User: The target is a DinB-like domain-containing protein from Gemmatimonadales, and the starting design is a minibinder. How do they sit together?

Target: MISELVRTFDYITAFIEQSVADLSDHEMVMQPDGVPNHAMWTLGHMIYSCQGIAAELGSELWLPAAWESHFGYGSEPLPDRGKYPSKSELSKLFTDSTNRLRETLLNTDESVLRRALPDDTLPTMGHLLLQVVVGHNAYHAGQLAVWRRAIGKESTGVFV

Starting design: ELNVRGAIILIYLELKRKLKPGKKIEVKVVEKDGKYYVYYYVYDPKTGELKLVLEKVINPDNV

Predicted complex (target, then binder):
């Protein structure tokens, strides 16, 4: 199960990295009507999610404490570019954070997947990891693809 | 909704990591007008005290 999660995670993160490669800092925060989740927020939110999962699997935190207010669960994308790091800083942290989660997953004992959670829909750690590592990231990758077209960019041609 | 459940669980786990031994986390979810109002409580079985420690408003469009 872990190897399948990691393989799919790698495909999704590669798509996301390509989806923002040609964007300027300005383009990273554009919010066309009906598509408010811009690339800056999407990447930052995925970075935060990487830390959340890795921490639950025993890793130490690596993001500044203020990251939660900008990118955490329940945060909203802001139109003001000055509230966010540069695209270059965000992209470097995206690569670092996805690598940290990958290594954490590869070092996780399969028995961890059977830990019970207090949720009827996601009743085990395995269900949560599948949802967040694959489902959640794929959902945001899909939103990013739609957002990219809404700001006038063409498809990257990389799979999704 | 599934991403909302993931977020609720991850926040629960963050709070649980900070929780003093012998205490529990209780979670209440209210869905209203397409948003999720999530309330996290710390329960002390020794004293019976139930204390609200976190409120989150989660919009499913950006979770």
């Amino acid at each position: 199960m872990i190897s399948e999660l990691v393989r799919t995670f790698d495909y999704i993160t590669a798509f996301i990295e390509q989806s923002v490669a040609d964007l300027s800092d300005h383009e990273m925060v554009m919010q066309p009507d009906g598509v408010p989740n811009h690339a800056m927020w999407t990447l930052g939110h995925m970075i935060y999610s990487c830390q959340g999962i890795a921490a639950e699997l025993g890793s130490e935190l690596w993001l500044p404490a203020a990251w939660e207010s900008h990118f955490g669960y329940g945060s909203e994308p802001l139109p003001d570019r000055g509230k966010y790091p540069s695209k270059s800083e965000l992209s470097k942290l995206f690569t670092d954070s996805t690598n940290r989660l990958r290594e954490t997953l590869l070092n996780t004992d399969e028995s961890v997947l059977r830990r019970a959670l207090p949720d009827d829909t996601l009743p085990t750690m395995g269900h949560l990891l599948l949802q967040v590592v694959v489902g959640h990231n794929a959902y945001h990758a899909g939103q990013l693809a739609v957002w990219r077209r809404a700001i006038g960019k063409e498809s990257t041609g990389v799979f999704v | 909704e599934l991403n909302v459940r993931g977020a609720i669980i991850l926040i629960y786990l963050e709070l649980k990591r900070k929780l003093k031994p012998g205490k529990k986390i209780e979670v209440k979810v209210v869905e209203k007008d397409g948003k999720y109002y999530v309330y996290y409580y710390v329960y002390d079985p020794k004293t019976g005290e139930l204390k609200l420690v976190l409120e989150k408003v989660i919009n499913p469009d950006n979770v």

Advisor: All structures and binding effects here are computed predictions, not experimental measurements. The binder's first helix lies across the target, with Ile9 and Leu10 against a hydrophobic surface formed by target Tyr73, Leu122, Leu128 and Val132. Binder Asn3 hydrogen-bonds to target Gln131, while Arg5, Arg17 and Lys56 form salt bridges with target Asp119, Glu56 and Glu68, respectively. The binder's tail reaches target Asn37 and His140. Each variant is compared with the baseline, the best design so far.

User: What happens with leucine in place of the binder's Ala7 and alanine in place of Arg17?

Advisor: The predicted effect is negative, and no reliable bound structure emerges. Ala7 rests against target Tyr73, and Arg17 pairs with target Glu56. Crowding or the missing charge could be responsible.

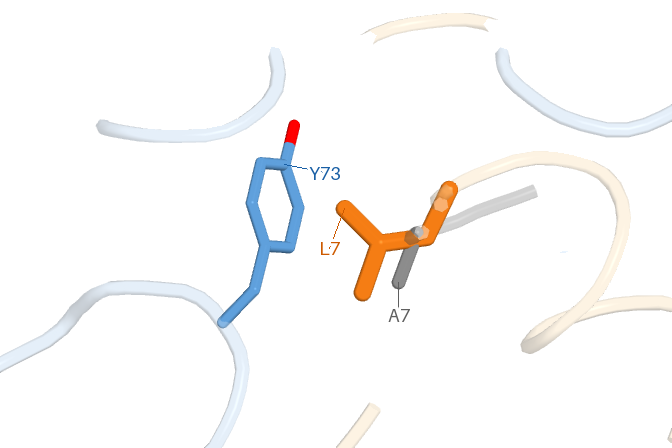
Leucine in place of Ala7 near Tyr73, with the old side chain gray, the new one orange and target residues blue. Dashes in these pictures mark polar contacts in a single prediction; some don't hold up in repeat predictions, and the text doesn't count them.

User: And glutamine in place of Glu14, with asparagine in place of Arg17?

Advisor: This variant underperforms in silico, again with an uncertain placement. Glutamine removes a negative charge near target Glu68, which should be harmless, so suspicion falls on losing the Arg17 salt bridge.

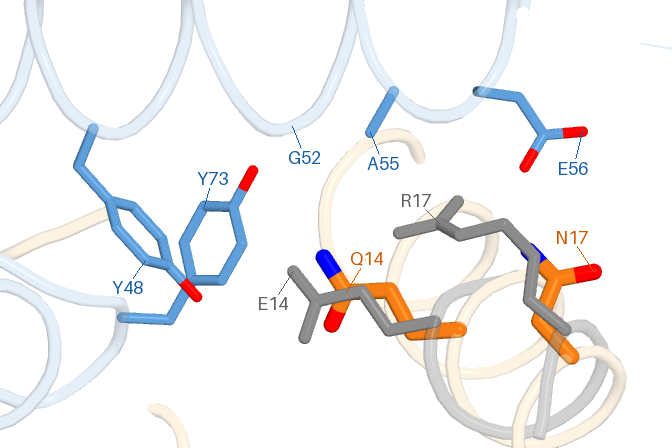
Glutamine in place of Glu14 and asparagine in place of Arg17, near target Tyr48, Glu56 and Tyr73.

User: What about arginine in place of Asn3 and lysine in place of Arg5?

Advisor: The calculation disfavors the pair and cannot dock it convincingly. Lysine keeps the charge facing target Asp119, whereas arginine may be too long to reproduce Asn3's hydrogen bond to target Gln131.

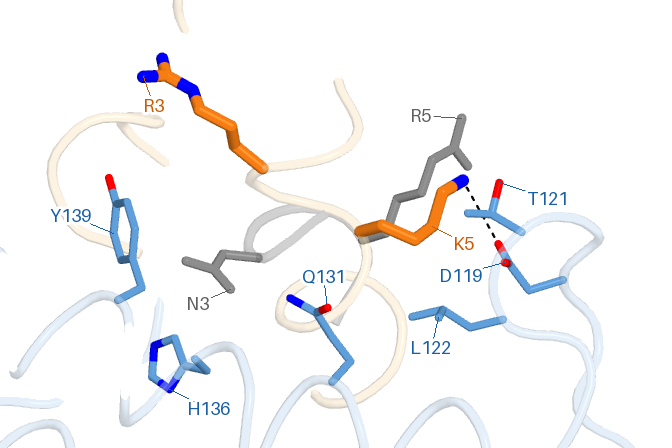
Arginine in place of Asn3 and lysine in place of Arg5, near target Gln131 and Asp119.

User: Suppose we put glutamate in place of Arg5 and leucine in place of Tyr12?

Advisor: The predicted effect is neutral. Glu5 turns the salt bridge with target Asp119 into a like-charge encounter, though it still touches target Thr121 and Leu122. Leu12 only grazes target Pro118, which tyrosine rests on. The contacts look poorer, so they do not explain this tolerance.

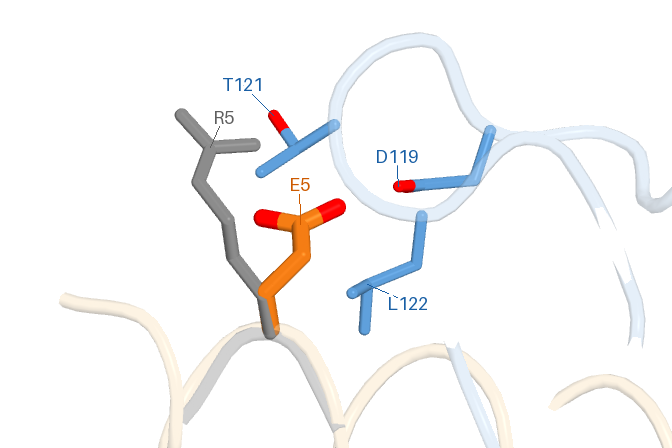
Glutamate in place of Arg5, near target Asp119, Thr121 and Leu122.

User: How does lysine in place of Glu14 fare?

Advisor: It performs about as well as the baseline in silico. The like-charge pairing with target Glu68 disappears and a backbone hydrogen bond with target Glu56 appears, but binder Leu10 loses target Tyr73. These changes may offset each other.

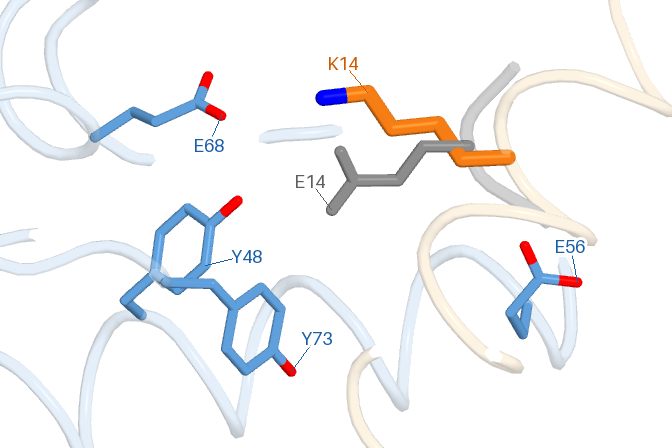
Lysine in place of Glu14, near target Glu56, Glu68 and Tyr73.

User: And threonine in place of Ile11, with tyrosine in place of Arg17?

Advisor: These mutations are predicted to destabilize the complex severely, leaving no dependable binding geometry. Threonine offers target Tyr73 less hydrophobic surface, and tyrosine cannot form a salt bridge with target Glu56. Every replacement of Arg17 has fared poorly, though always alongside another mutation.

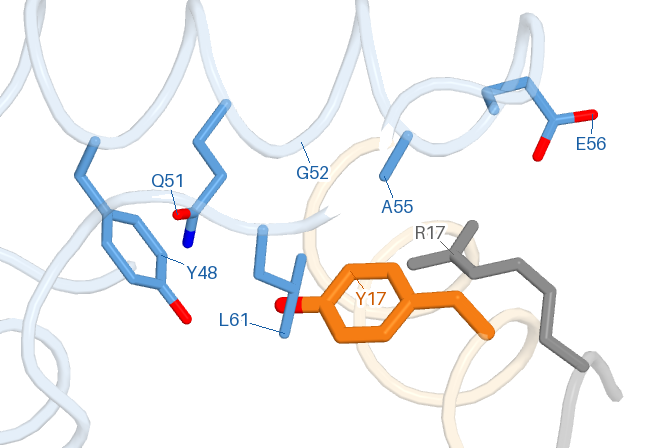
Tyrosine in place of Arg17, near target Ala55 and Glu56.

User: What does methionine in place of Leu10 do?

Advisor: It is predicted to stabilize the complex, and becomes the baseline. Leucine touches target Tyr73 and Val132; methionine keeps Tyr73 and trades Val132 for target Gly52, Ile53 and Leu128. Its longer, flexible chain probably fills this hydrophobic pocket better. Nearby, binder Lys18 gains a salt bridge with target Glu68.

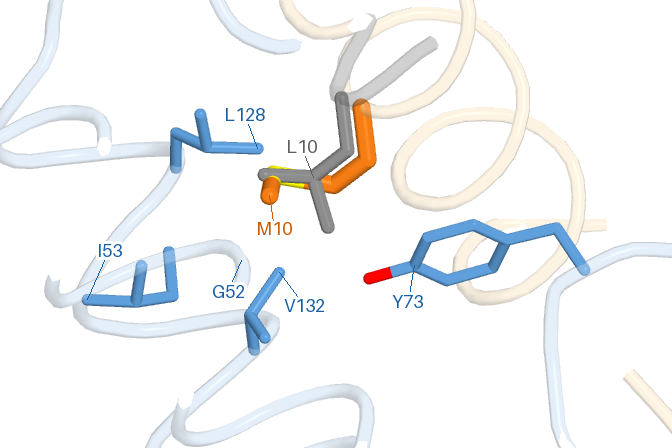
Methionine in place of Leu10, among target Gly52, Ile53, Tyr73, Leu128 and Val132.

User: What about phenylalanine in place of Tyr12?

Advisor: The variant is disfavored by the calculation. Both rings lie against target Pro118, and the tail's contacts shift without an obvious net loss, so the cause is unclear. Leucine was tolerated here earlier, which argues against an essential hydroxyl.

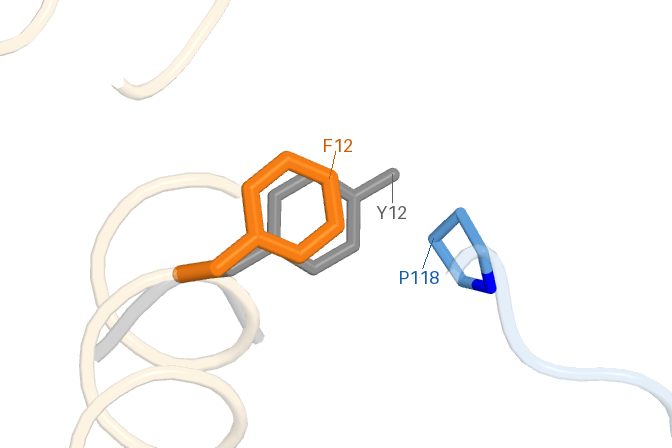
Phenylalanine in place of Tyr12, beside target Pro118.

User: And lysine in place of Arg5 by itself?

Advisor: The calculation sees essentially no change. Lysine preserves the salt bridge with target Asp119 and the contact with Thr121, and adds target Leu122. This suggests that Arg3 caused the earlier pair's decline, although the baseline has since changed.

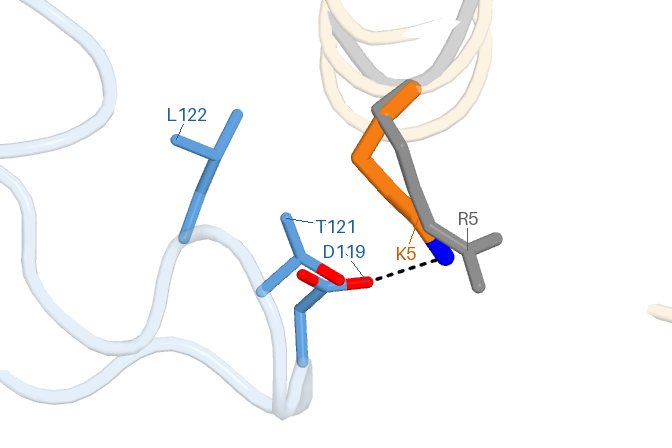
Lysine in place of Arg5, near target Asp119, Thr121 and Leu122.

User: How about asparagine in place of Ile9 and leucine in place of Asp61?

Advisor: Together they underperform in silico. Asn9 hydrogen-bonds to target Asp119 but loses target Leu122, while Leu61 retains the backbone hydrogen bond with target Asn37. A polar amide probably suits the leucine-lined surface less well than isoleucine, though neither mutation is isolated.

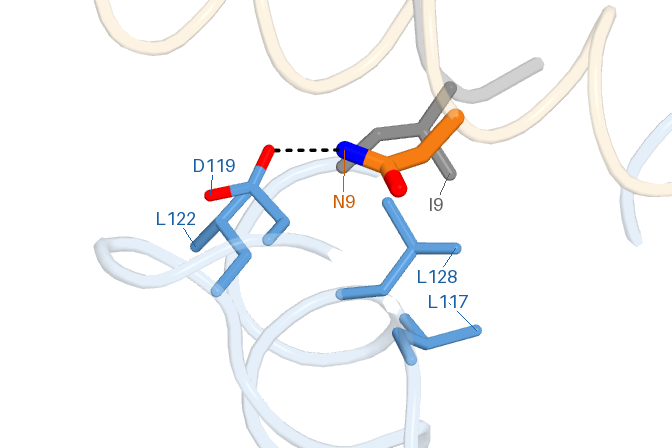
Asparagine in place of Ile9, near target Leu117, Asp119, Leu122 and Leu128.

User: What follows from arginine in place of Glu14 and leucine in place of Ile58?

Advisor: The predicted effect is positive, and both join the baseline. Arg14 keeps a hydrogen bond to target Tyr48, adds a backbone hydrogen bond with target Glu56, and replaces repulsion from target Glu68 with a salt bridge, while binder Lys18 loses its own. On the binder's third strand, Leu58 reaches target Tyr73, where isoleucine made no lasting contact. Either mutation could account for the gain.

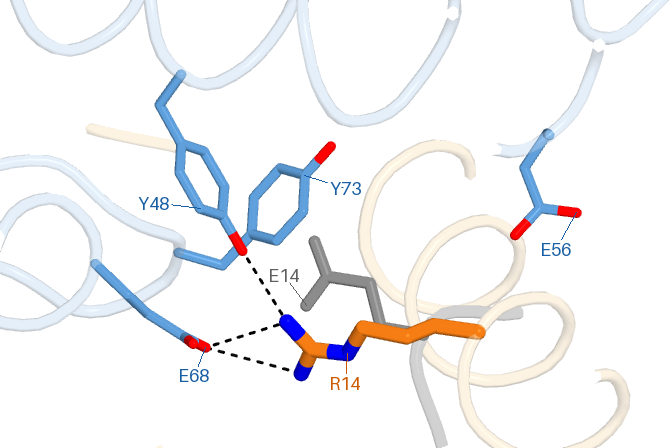
Arginine in place of Glu14, near target Tyr48, Glu56, Glu68 and Tyr73.

User: And tyrosine in place of Asn3, with histidine in place of Ile9?

Advisor: The calculation strongly disfavors this variant. Tyr3 lies along target Gly135, His136 and Tyr139, exchanging the hydrogen bond to Gln131 for one to Gly135's backbone. His9 touches target Leu117 and Leu128 but loses Asp119 and Leu122. The rings may fit poorly where smaller side chains sat.

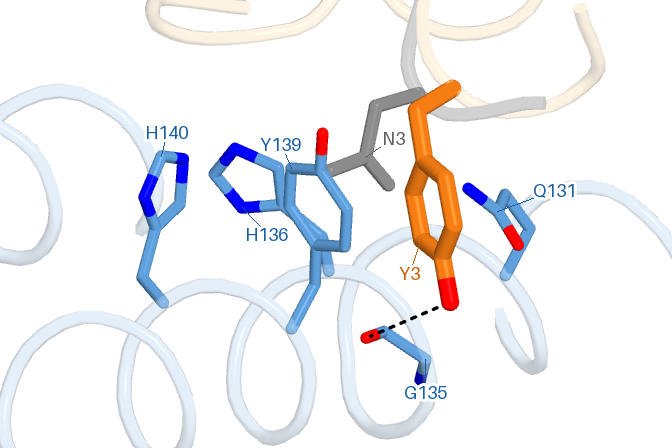
Tyrosine in place of Asn3, near target Gln131, Gly135, His136 and Tyr139.

User: What about alanine in place of Arg14 and isoleucine in place of Val57?

Advisor: The predicted effect is negligible. Ala14 gives up arginine's bonds to target Tyr48, Glu56 and Glu68, while position 57 only brushes target Gly74 either way. Those bonds therefore seem dispensable; the earlier gain may owe more to Leu58 or to removing glutamate.

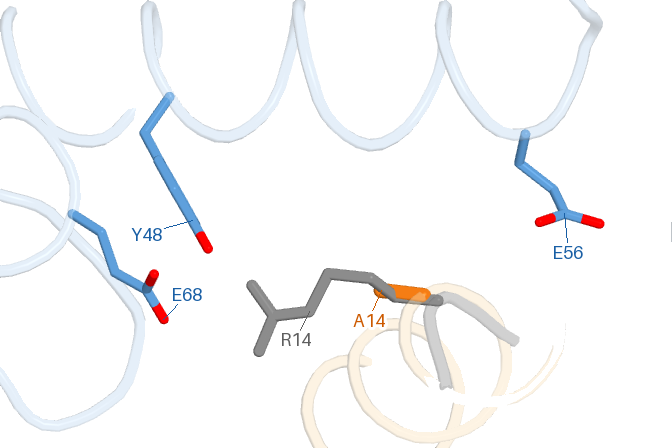
Alanine in place of Arg14, near target Tyr48, Glu56 and Glu68.

User: How do aspartate in place of Glu1 and alanine in place of Gly6 fare?

Advisor: They outperform the baseline in silico and are carried forward. Neither acid at position 1 holds a target contact. Ala6, like glycine, lightly touches target Leu122, Leu128 and Val132, and now also Gln131, while binder Leu2 gains contact with Leu122. Alanine plausibly steadies the helix and fills a small gap, but its contribution is not isolated.

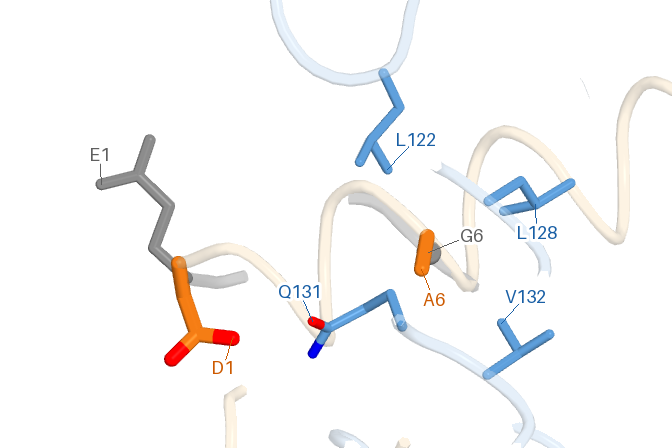
Aspartate in place of Glu1 and alanine in place of Gly6, with target Leu122, Leu128, Gln131 and Val132.

User: And valine in place of Ala7?

Advisor: The calculation rates it about level with the baseline. Valine leans on target Tyr73 as alanine does, and the tail gains some contacts while losing others. There appears to be room for a slightly larger side chain, but no reward.

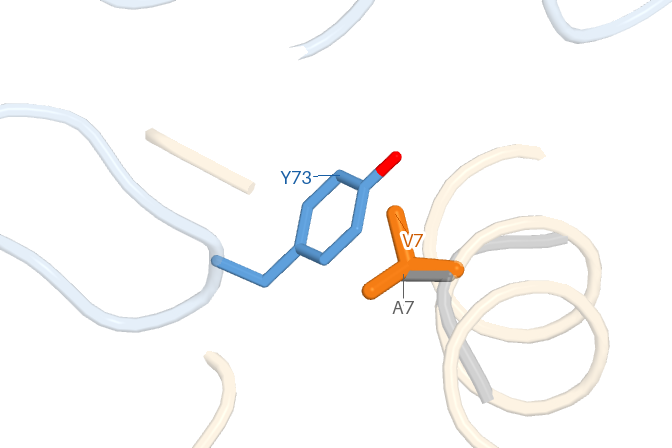
Valine in place of Ala7, beside target Tyr73.

User: What of alanine in place of Leu19 and aspartate in place of Glu49?

Advisor: The predicted stability of the complex is about the same. Neither position, in a loop and the third strand respectively, makes steady contact with the target before or after.

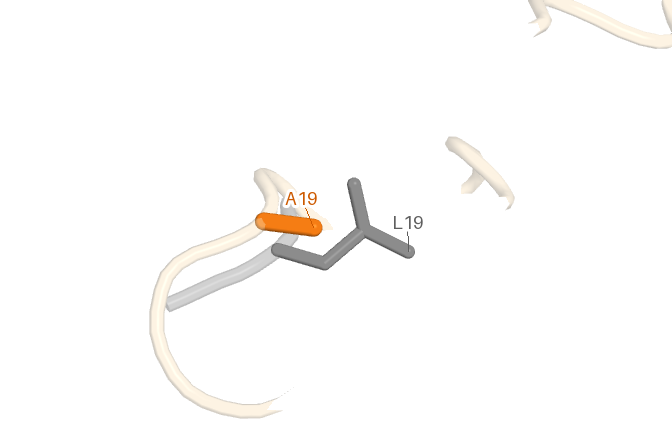
Alanine in place of Leu19, with no target residue close enough to show.

User: And isoleucine in place of Asn3, with phenylalanine in place of Leu13?

Advisor: This pair is predicted to destabilize the complex. Ile3 touches target His136 and Tyr139 but cannot hydrogen-bond to Gln131. Phe13 stays against target Glu56 and swaps Leu117 for Leu128, while neighboring binder Arg14 loses its hydrogen bonds. Either the lost polar anchor or the added bulk could be the cause.

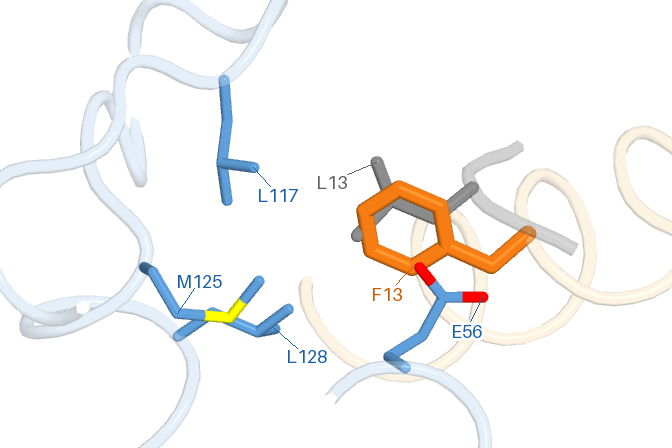
Phenylalanine in place of Leu13, near target Glu56, Leu117, Met125 and Leu128.

User: Which design comes out best, and what does this target want?

Advisor: The best carries Asp1, Ala6, Met10, Arg14 and Leu58. It greatly outperforms the starting design in silico, with a confidently modelled interface.

Final design: DLNVRAAIIMIYLRLKRKLKPGKKIEVKVVEKDGKYYVYYYVYDPKTGELKLVLEKVLNPDNV

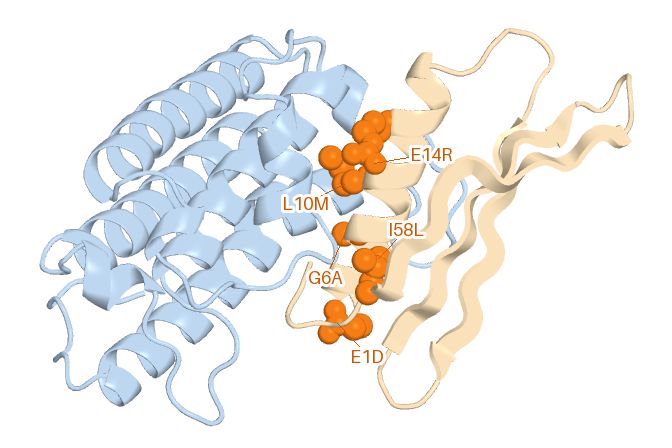
The final complex, with the target pale blue, the binder pale orange and side chains that differ from the start as orange spheres.

The predictions favor a helix with a snug hydrophobic face. The clearest preference is methionine at binder position 10, reaching among target Gly52, Ile53, Tyr73, Leu128 and Val132. Around it, they favor aliphatic Ile9 and Leu13, probably a small Ala6, and Ile11 and Leu58 against target Tyr73.

At the edges, they favor keeping Asn3 for its hydrogen bond to target Gln131 and Arg17 for its salt bridge with target Glu56. Binder Lys56 pairs with target Glu68, and the tail holds on largely through backbone hydrogen bonds. Positions 5 and 14 tolerate varied side chains despite their salt bridges, and position 7 accepts alanine or valine.

The predictions argue against phenylalanine at position 12. They also discourage replacing Asn3 or Arg17, polar residues at 9 or 11, and a ring at 13, although those warnings all rest on paired mutations.